Client: How does an antibody grip a patch of NinB protein where acidic and basic side chains sit among hydrophobic ones and exposed backbone?

Consultant: It has to cover the greasy parts while giving polar groups partners to replace the water they lose. All the structures and binding outcomes here are computed, and none is measured.

Client: The target sequence is: MSKKEKPNIVVRKTPRGLQPVSGFDAEMLLAAPIGTEFNLVSLTRRSRPQLRTYWKALNEVVKATGKWPTSEKLHDALKRACGYVEIRYNLDGSSYIATDSISFEAMNHEEFCTYMDQAMAKLAEAVGYDPLAFLEAA

The starting antibody Fv is: VH: QVQLVQSGAEVKKPGASVKVSCKASGYTITSYSTNWMRQAPGQGLEWMGWILKKYGTTKYADKFQGRVTFTLDTSISTAYMELSRLRSDDTAVYYCARRPRFKLYFRYWGQGTLVTVSS VL: DVVMTQSPLSLPVTLGQPASISCRSSQSLLLFDGSTFLHWYLQKPGQSPQLLIYKVSNRFSGVPDRFSGSGSGTDFTLKISRVEAEDVGVYYCMQVLGSTSTFGQGTKLEIK

Backbone model:
Amino acid sequence: MSKKEKPNIVVRKTPRGLQPVSGFDAEMLLAAPIGTEFNLVSLTRRSRPQLRTYWKALNEVVKATGKWPTSEKLHDALKRACGYVEIRYNLDGSSYIATDSISFEAMNHEEFCTYMDQAMAKLAEAVGYDPLAFLEAA
Amino acid sequence: QVQLVQSGAEVKKPGASVKVSCKASGYTITSYSTNWMRQAPGQGLEWMGWILKKYGTTKYADKFQGRVTFTLDTSISTAYMELSRLRSDDTAVYYCARRPRFKLYFRYWGQGTLVTVSS
Amino acid sequence: DVVMTQSPLSLPVTLGQPASISCRSSQSLLLFDGSTFLHWYLQKPGQSPQLLIYKVSNRFSGVPDRFSGSGSGTDFTLKISRVEAEDVGVYYCMQVLGSTSTFGQGTKLEIK
């Protein structure tokens, strides 16, 4: 079982070399000590903007409602509600539900979109409004 | 400017059904929940539930579960509340209402629809 | 379910005098972030309800400063420092927990 890592720094290959893809990535790169070495891994999945949207929706719901202690706790609840769980067994043969082996970074685009549609519908039912309302133009 | 305009007063006999409309303007009706409340004469407000079309979800207060149905006609931006098997104690003014984005209070209210149930 | 209890249910007040309305919930409305979704509405005669106070103590835009809200946990109060004729109507507290809402019974404020 892997632990969560520090936030990845995302860069894009450009004609000028590797450039950070966002202000966050630029700040993280700038904060690293001079001489820091990084492993560079090619991203084969293109779901990062939708994953950022998902976490923003959870954070906004937690802030607006106060119903869950953290967005991470809400995330766990949504995985359970959507059936994104693993069944594990105790020594006495009883079973329990675990979500800690489910990795969204490992999902392809279609798999994540399916989860996200289900999760947003479940969350909307729980709070009575559209969790993605922040996407509307002002 | 968000506006909610409801259908006119209705008189019904016990056992009938009533369908109250709520026409929305100034926003996309599918993107916000439409809430329904009622107020019997001399009584307080009761929350009845909501419909949120974007996700195909509805919520009914326990008291009304099984008798009330919320629907929405997107083409004319209109929400509906249908209450069946009417009783005399269903006589009330019925309201639709909407929340602002990211707020948990009802800012926008329809003008109310009086439904009278009498034999 | 959360039960909201208002008192008094009827409140005759002399014009220009203060008024106070109590609202009590059957369970604490305090949330994990320290916020509380307890709102106050006024329904003037012949009108739809209108928002006065949101989240315990925040006056909605255009609401006169003679209206104030306070409280925490289970006990909440709406105060009017000097009652005016246009304040006549029924006052409701309302709580929001999850996707459901509950109104108090209402307090009918009358002049004299």
């Amino acid at each position: 079982m892997s632990k969560k890592e520090k936030p990845n720094i995302v860069v894009r290959k450009t004609p000028r070399g590797l450039q950070p893809v966002s202000g966050f990535d630029a700040e993280m790169l700038l904060a690293a000590p001079i001489g820091t070495e990084f492993n560079l891994v090619s991203l084969t999945r293109r779901s990062r903007p939708q994953l950022r949207t998902y976490w923003k929706a959870l954070n906004e719901v937690v802030k607006a409602t106060g119903k869950w202690p953290t967005s991470e706790k809400l995330h766990d609840a949504l995985k359970r509600a959507c059936g994104y769980v693993e069944i594990r067994y105790n020594l006495d043969g009883s079973s329990y539900i675990a979500t800690d082996s489910i990795s969204f970074e490992a999902m392809n685009h279609e798999e994540f979109c399916t989860y996200m549609d289900q999760a947003m519908a479940k969350l909307a039912e729980a709070v009575g409004y559209d969790p993605l309302a922040f996407l509307e133009a002002a | 400017q968000v506006q909610l305009v409801q259908s006119g007063a209705e008189v019904k006999k016990p056992g009938a059904s009533v369908k109250v409309s709520c026409k929305a303007s100034g926003y996309t009706i599918t993107s916000y929940s439409t809430n329904w409340m009622r107020q019997a004469p001399g009584q307080g407000l009761e929350w009845m539930g909501w419909i949120l079309k974007k996700y195909g979800t509805t919520k009914y207060a326990d008291k009304f579960q099984g008798r009330v149905t919320f629907t929405l006609d997107t083409s004319i931006s209109t929400a509906y509340m249908e209450l069946s098997r009417l009783r005399s104690d269903d006589t009330a003014v019925y309201y639709c209402a909407r929340r602002p984005r990211f707020k948990l209070y009802f800012r926008y209210w329809g003008q109310g629809t009086l439904v009278t149930v009498s034999s | 379910d959360v039960v909201m209890t208002q008192s008094p249910l009827s409140l005759p007040v002399t014009l220009g005098q203060p008024a106070s309305i109590s609202c009590r919930s059957s369970q604490s409305l305090l949330l994990f972030d320290g916020s509380t979704f307890l709102h106050w509405y006024l329904q003037k005669p012949g009108q739809s309800p209108q928002l006065l106070i949101y989240k315990v103590s925040n006056r909605f835009s255009g609401v006169p400063d003679r209206f104030s809200g306070s409280g925490s946990g289970t006990d909440f109060t709406l105060k009017i420092s000097r009652v005016e004729a246009e304040d006549v109507g029924v006052y409701y507290c309302m709580q929001v927990l999850g996707s459901t809402s509950t109104f108090g019974q209402g307090t009918k404020l009358e002049i004299k």

Numbering runs sequentially along each chain, with no antibody scheme. The best design so far is our reference. Light-chain D33 grazes target V62, K63 and G66. Is binding lower or higher after D33T?

Consultant: Lower, by prediction, with no reliable pose. Threonine's branched side chain may suit this loop poorly. The reference stays.

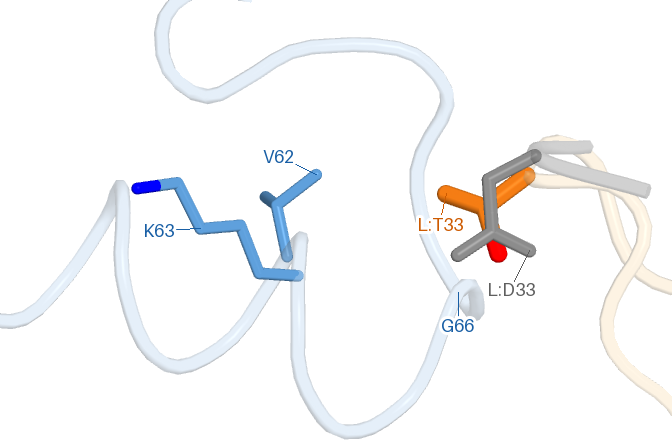
Light-chain D33T by target V62, K63 and G66, with the old side chain gray, the new one orange and target residues blue. Dashes in these pictures mark polar contacts in a single prediction; only those that persist from model to model count as bonds in the text.

Client: Heavy-chain S31 skims target D130 and E136, and light-chain L31 rests on target G66. Does S31K with L31I strengthen the hold?

Consultant: No, predicted binding gets weaker. The variant has no dependable placement, and I can't separate the swaps.

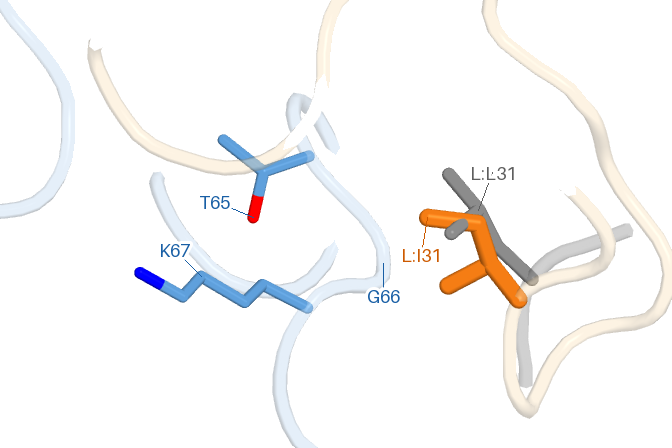
Light-chain L31I beside target T65, G66 and K67.

Client: Take heavy-chain S31M and T57P with light-chain L31H and F32P. Both positions 31 start as before, and T57 brushes target A121 and E125. F32 covers target K67, W68 and P69 and bonds to G66, backbone to backbone. True or false: this strengthens binding.

Consultant: False; modelled binding gets far weaker, with no settled pose. Proline removes the aromatic ring and the backbone NH at light-chain 32, a plausible cost, though the other swaps may contribute.

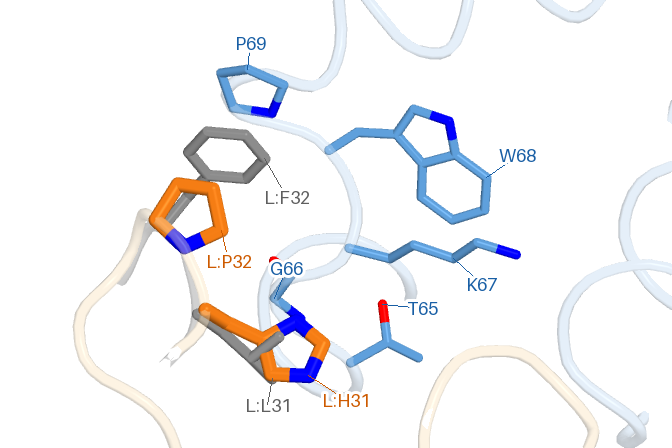
Light-chain F32P and L31H laid onto the earlier pose, near target T65 through P69.

Client: Heavy-chain Y55 lies against target M120, A121, A124, D130 and P131, hydrogen-bonding to D130. Heavy-chain R101 touches target A133 and bonds to the E136 backbone. If the reference acquires Y55G and R101N, which way would binding move?

Consultant: Sharply downward, the prediction says, leaving no credible pose. Glycine discards a broad contact surface, and asparagine probably lacks arginine's reach.

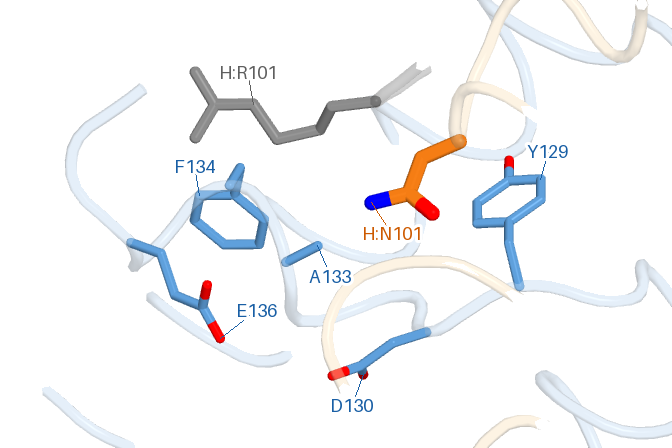
Heavy-chain R101N near target A133, F134 and E136.

Client: Heavy-chain Y32 and S33 hydrogen-bond to target E136 and the G128 backbone, respectively. Heavy-chain L52 meets target Y129, and heavy-chain K54 forms a salt bridge with target D130. Is binding lower or higher after Y32G, S33N, L52F and K54Y?

Consultant: Far lower, as computed, and the placement is uncertain. Losing the charge pair while reshaping its neighbours may be too disruptive.

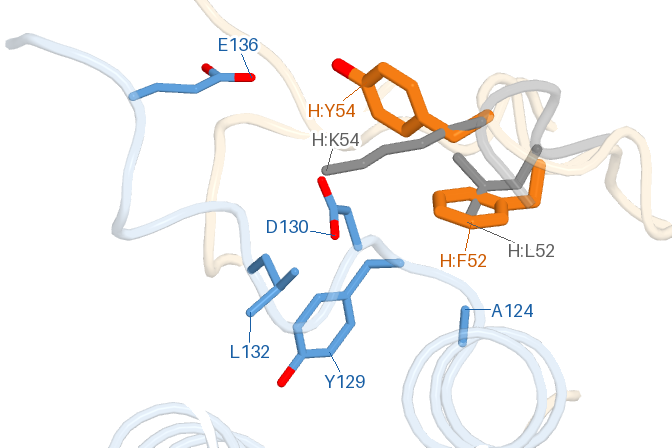
Heavy-chain L52F and K54Y laid onto the earlier pose, near target Y129 and D130.

Client: Does light-chain L31A, trimming the leucine against target G66, strengthen the hold?

Consultant: Yes, it strengthens predicted binding and becomes the reference. Alanine still touches G66, and its smaller size may let the loop settle more comfortably against the target backbone.

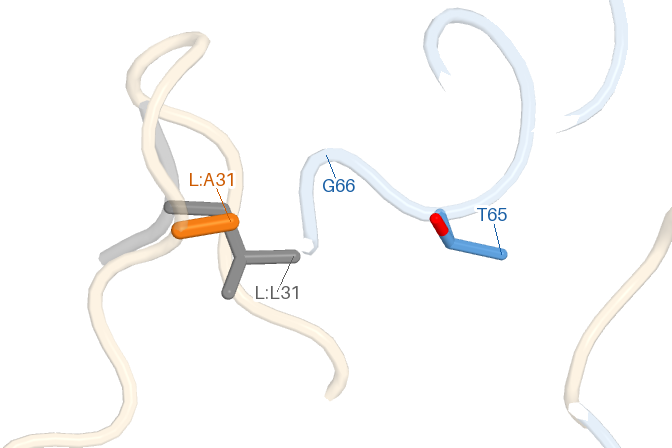
Light-chain L31A beside target T65 and G66.

Client: Consider heavy-chain Y55M, R99M and R101F with light-chain G98Y. Y55 holds its patch around target D130, R99 bonds to the target's V127 backbone, R101 touches target A133, and G98 skims target K67, A126 and V127. True or false: binding strengthens.

Consultant: False; it is predicted to get much weaker, without a trustworthy pose. The heavy-chain swaps all remove hydrogen-bond donors, which may leave target oxygens unpartnered.

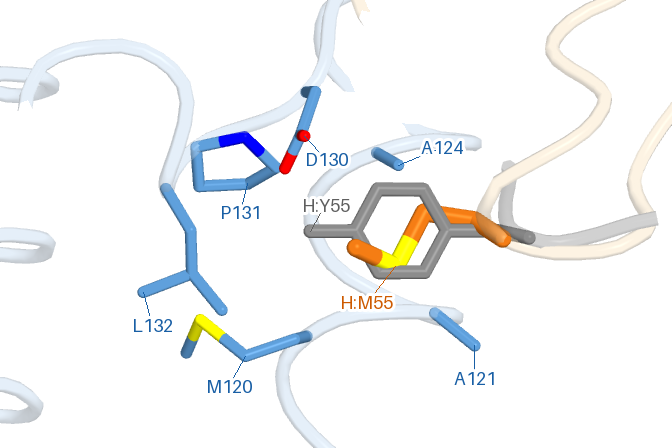
Heavy-chain Y55M near target M120, A124 and D130.

Client: Light-chain D33 grazes target K63 and G66, and light-chain F37 leans on target T65. Where would D33N with F37N move binding?

Consultant: Upward in the model, so both carry forward. N33 hydrogen-bonds to the target backbone at V62 and K63, and N37 at A64, although light-chain S99 loses its bond to target E125. Neutral amides probably suit the carbonyls exposed at this helix end.

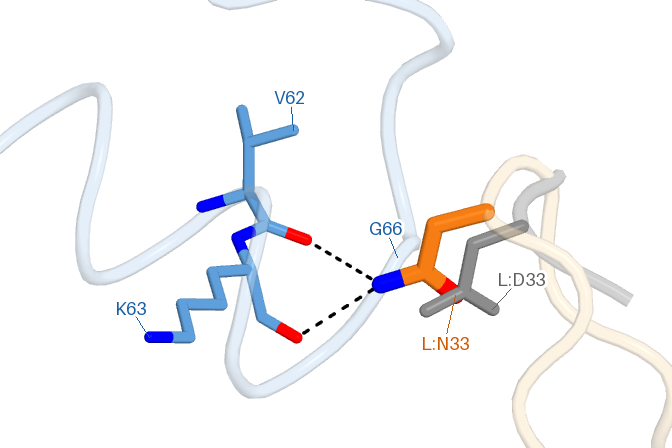
Light-chain D33N beside target V62, K63 and G66.

Client: Heavy-chain F102 sits against target A133 and F134. Is binding lower or higher after F102L?

Consultant: Neither; the prediction is essentially the same, so the reference stays. Leucine keeps both contacts, suggesting the ring is dispensable. Heavy-chain Y32 gains a hydrogen bond to target E136 while heavy-chain R101 loses one.

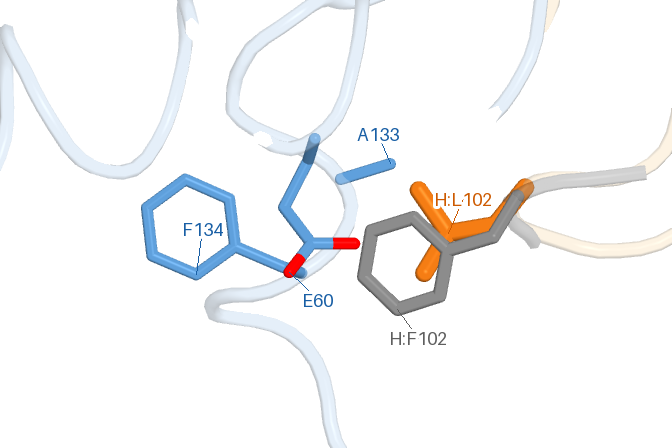
Heavy-chain F102L near target E60, A133 and F134.

Client: Do heavy-chain L52V and R101Y with light-chain N33S and S99M strengthen the hold? L52 meets target Y129, R101 engages target A133, E136 and A138, and N33 has those backbone bonds. S99 touches target V127 and shares a backbone bond with A126.

Consultant: No, expected binding gets far weaker, and no clear pose emerges. Shortening some contact residues while enlarging others may spoil the fit.

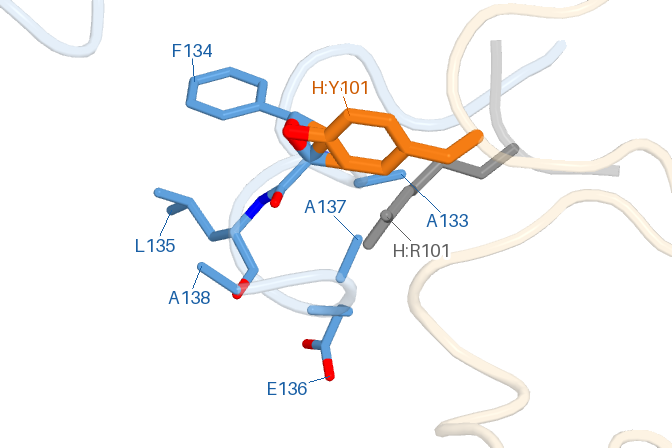
Heavy-chain R101Y near target A133 through A138.

Client: Heavy-chain W50 covers target E125 and G128, and heavy-chain F102 meets target A133 and F134. Light-chain A31 touches target G66, and light-chain N37 bonds to target A64. True or false: W50Y, F102L, A31L and N37Q together strengthen binding.

Consultant: False; computed binding gets weaker. Y50 keeps target G128 and bonds to the E125 backbone, L31 and Q37 retain their partners, and L102 keeps only target F134. Heavy-chain S31 and R101 lose bonds to target E136. Those losses, or undoing the helpful alanine, could be responsible.

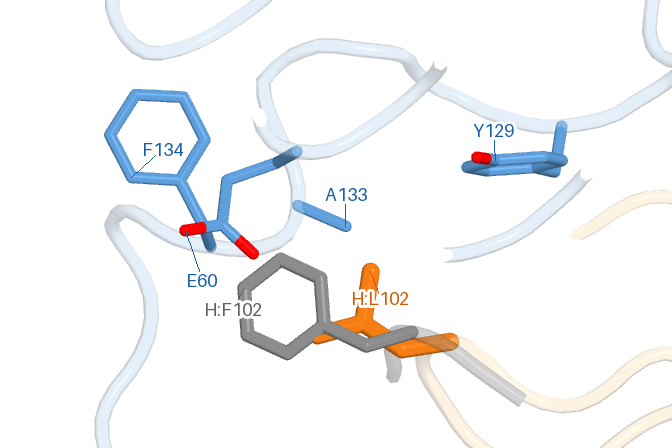
Heavy-chain F102L near target Y129, A133 and F134.

Client: Suppose the reference acquires heavy-chain Y32F, T57K and R101K with light-chain G98L. Y32 has no steady contact, T57 brushes target E125, R101 engages target A133, E136 and A138, and G98 skims target K67, A126 and V127. Which way would binding move?

Consultant: Upward, by prediction, making this the reference. Heavy-chain F32 meets target E136 and A138, K57 forms a salt bridge with target E125, and K101 adds a bond to the target's A137 backbone. L98 lies against target K67 and W68, while light-chain N33 loses its bond to target V62. Added charge pairing and hydrophobic contact probably help, but no swap is isolated.

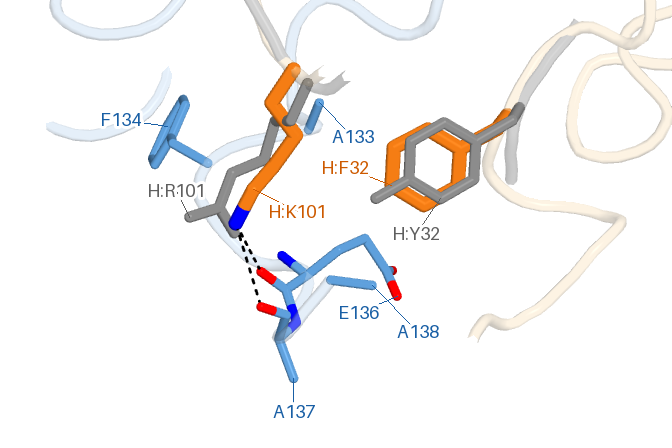
Heavy-chain R101K and Y32F near target A133, E136, A137 and A138.

Client: Is binding lower or higher after heavy-chain K57V and light-chain L98E, replacing those partners of target E125, K67 and W68?

Consultant: Neither; it is modelled as about the same, and the reference stands. V57 touches target E125 without a salt bridge, while E98 forms one with target K67 but gives up W68. One charge pair may offset the other.

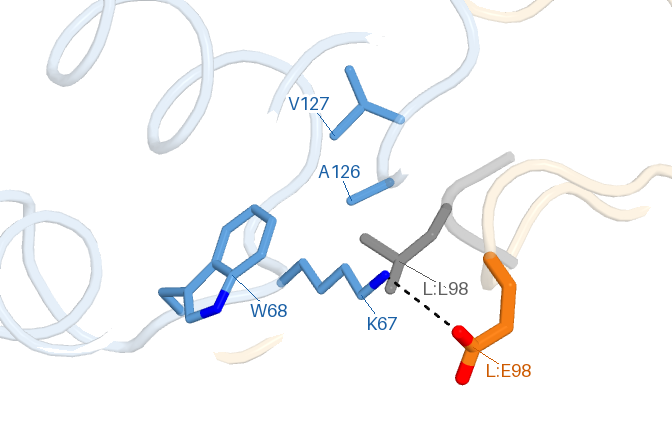
Light-chain L98E near target K67 and W68.

Client: Heavy-chain P100 has no steady contact, and heavy-chain F102 now touches target E60, Y129, A133 and F134. Does P100D with F102L strengthen the hold?

Consultant: Yes, predicted binding strengthens, and both are kept. D100 has no steady partner and L102 keeps only target F134, so their own contacts don't explain it. The loop may be resettling: heavy-chain K101 gains contact with target F134 and E136, and heavy-chain L104 with target A64, though some other contacts go.

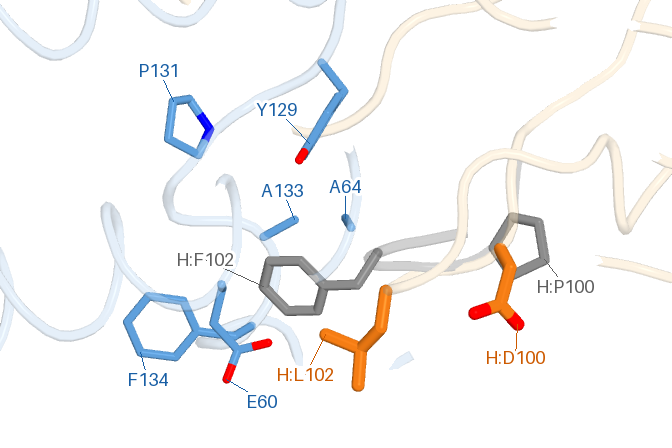
Heavy-chain F102L and P100D near target E60, Y129, A133 and F134.

Client: Heavy-chain Y55 still bonds to target D130, and heavy-chain L104 nestles against target A64, T65 and Y129. True or false: Y55F with L104P strengthens binding.

Consultant: False; modelled binding gets far weaker. F55 keeps the ring contacts but loses the hydrogen bond, and P104 only grazes target A64. Either the missing hydroxyl or the lost hydrophobic filling could account for it.

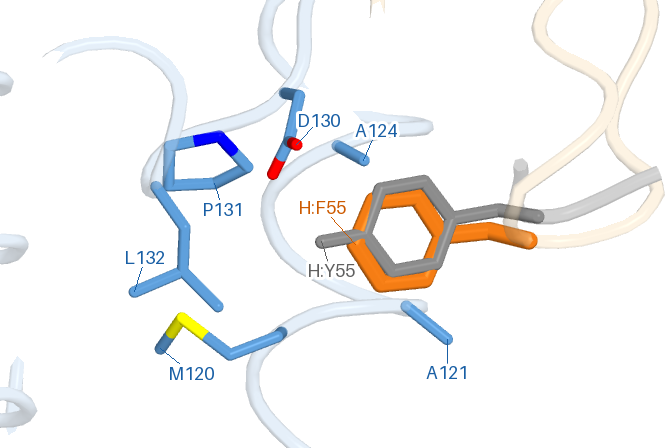
Heavy-chain Y55F near target M120, A121, A124 and D130.

Client: Where would heavy-chain T28D and Y55G with light-chain S35D and L98Y move binding? T28 brushes target E136, Y55 holds its usual patch, S35 bonds to the target's K63 backbone, and L98 covers target K67 and W68.

Consultant: Steeply downward, as computed, with no reliable pose. Besides losing the Y55 ring, the variant puts negative charges near a glutamate and a backbone carbonyl, which may repel them.

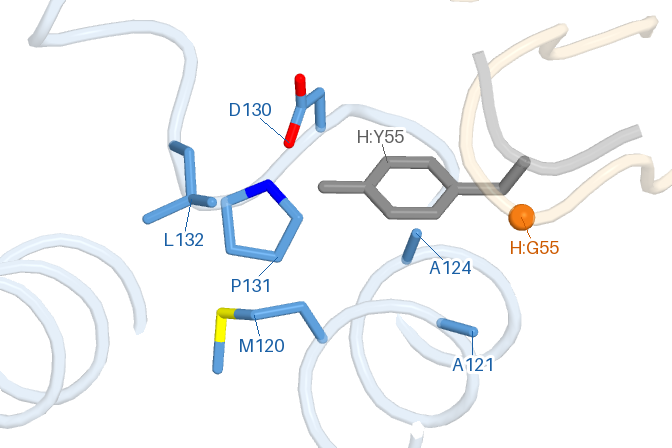
Heavy-chain Y55G near target M120, A124 and D130.

Client: Is binding lower or higher after heavy-chain Y55M and K57H with light-chain N33F and S99G? Y55 and K57 pair with target D130 and E125, N33 now just skims target V62 and P69, and S99 holds target A126 and V127.

Consultant: Much lower, by prediction, with the placement unresolved. Giving up partners for both acids is a plausible cause, and phenylalanine may crowd the light-chain loop.

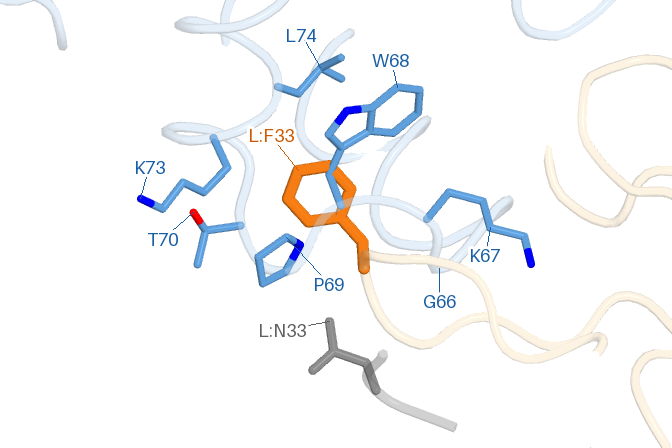
Light-chain N33F laid onto the earlier pose, near target G66, W68 and P69.

Client: Which design comes out best?

Consultant: The one carrying heavy-chain Y32F, T57K, P100D, R101K and F102L with light-chain L31A, D33N, F37N and G98L. It has a confidently modelled interface and is predicted to bind far better than the start.

Its sequence is: VH: QVQLVQSGAEVKKPGASVKVSCKASGYTITSFSTNWMRQAPGQGLEWMGWILKKYGKTKYADKFQGRVTFTLDTSISTAYMELSRLRSDDTAVYYCARRDKLKLYFRYWGQGTLVTVSS VL: DVVMTQSPLSLPVTLGQPASISCRSSQSLLAFNGSTNLHWYLQKPGQSPQLLIYKVSNRFSGVPDRFSGSGSGTDFTLKISRVEAEDVGVYYCMQVLLSTSTFGQGTKLEIK

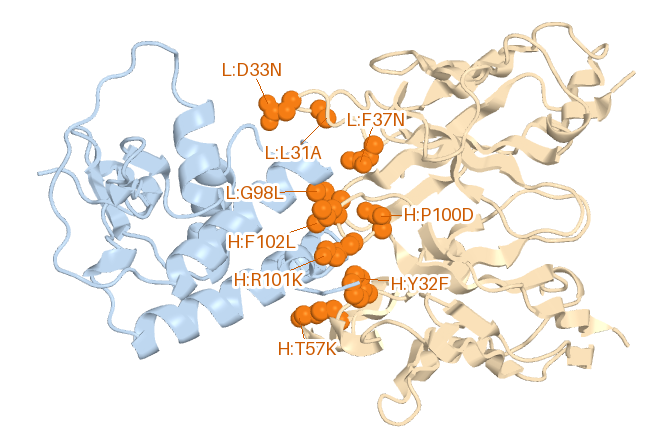
The final complex, with the target pale blue, the binder pale orange and side chains that differ from the start as orange spheres.

Client: What does this target want from a binder?

Consultant: On the heavy chain, the predictions favor lysines at 54 and 57 facing target D130 and E125, although the latter pairing appears tradeable. They favor tyrosine at 55, with its ring on the helix and its hydroxyl on target D130. Leucines at 52 and 104 cover target Y129, lysine at 101 reaches the target's tail, and leucine suffices at 102.

On the light chain, they favor small alanine at 31 against target G66, hydrophobic F32 and L98 against target K67 and W68, and neutral polar side chains at 33, 35 and 37 near the helix end. Light-chain S99 supplies a backbone bond to target A126.

They argue against threonine at light-chain 33, and against combinations that replace heavy-chain Y55 or put proline at contact positions. Only light-chain L31A shows a predicted gain on its own, so most of these preferences rest on grouped swaps and modelled contacts.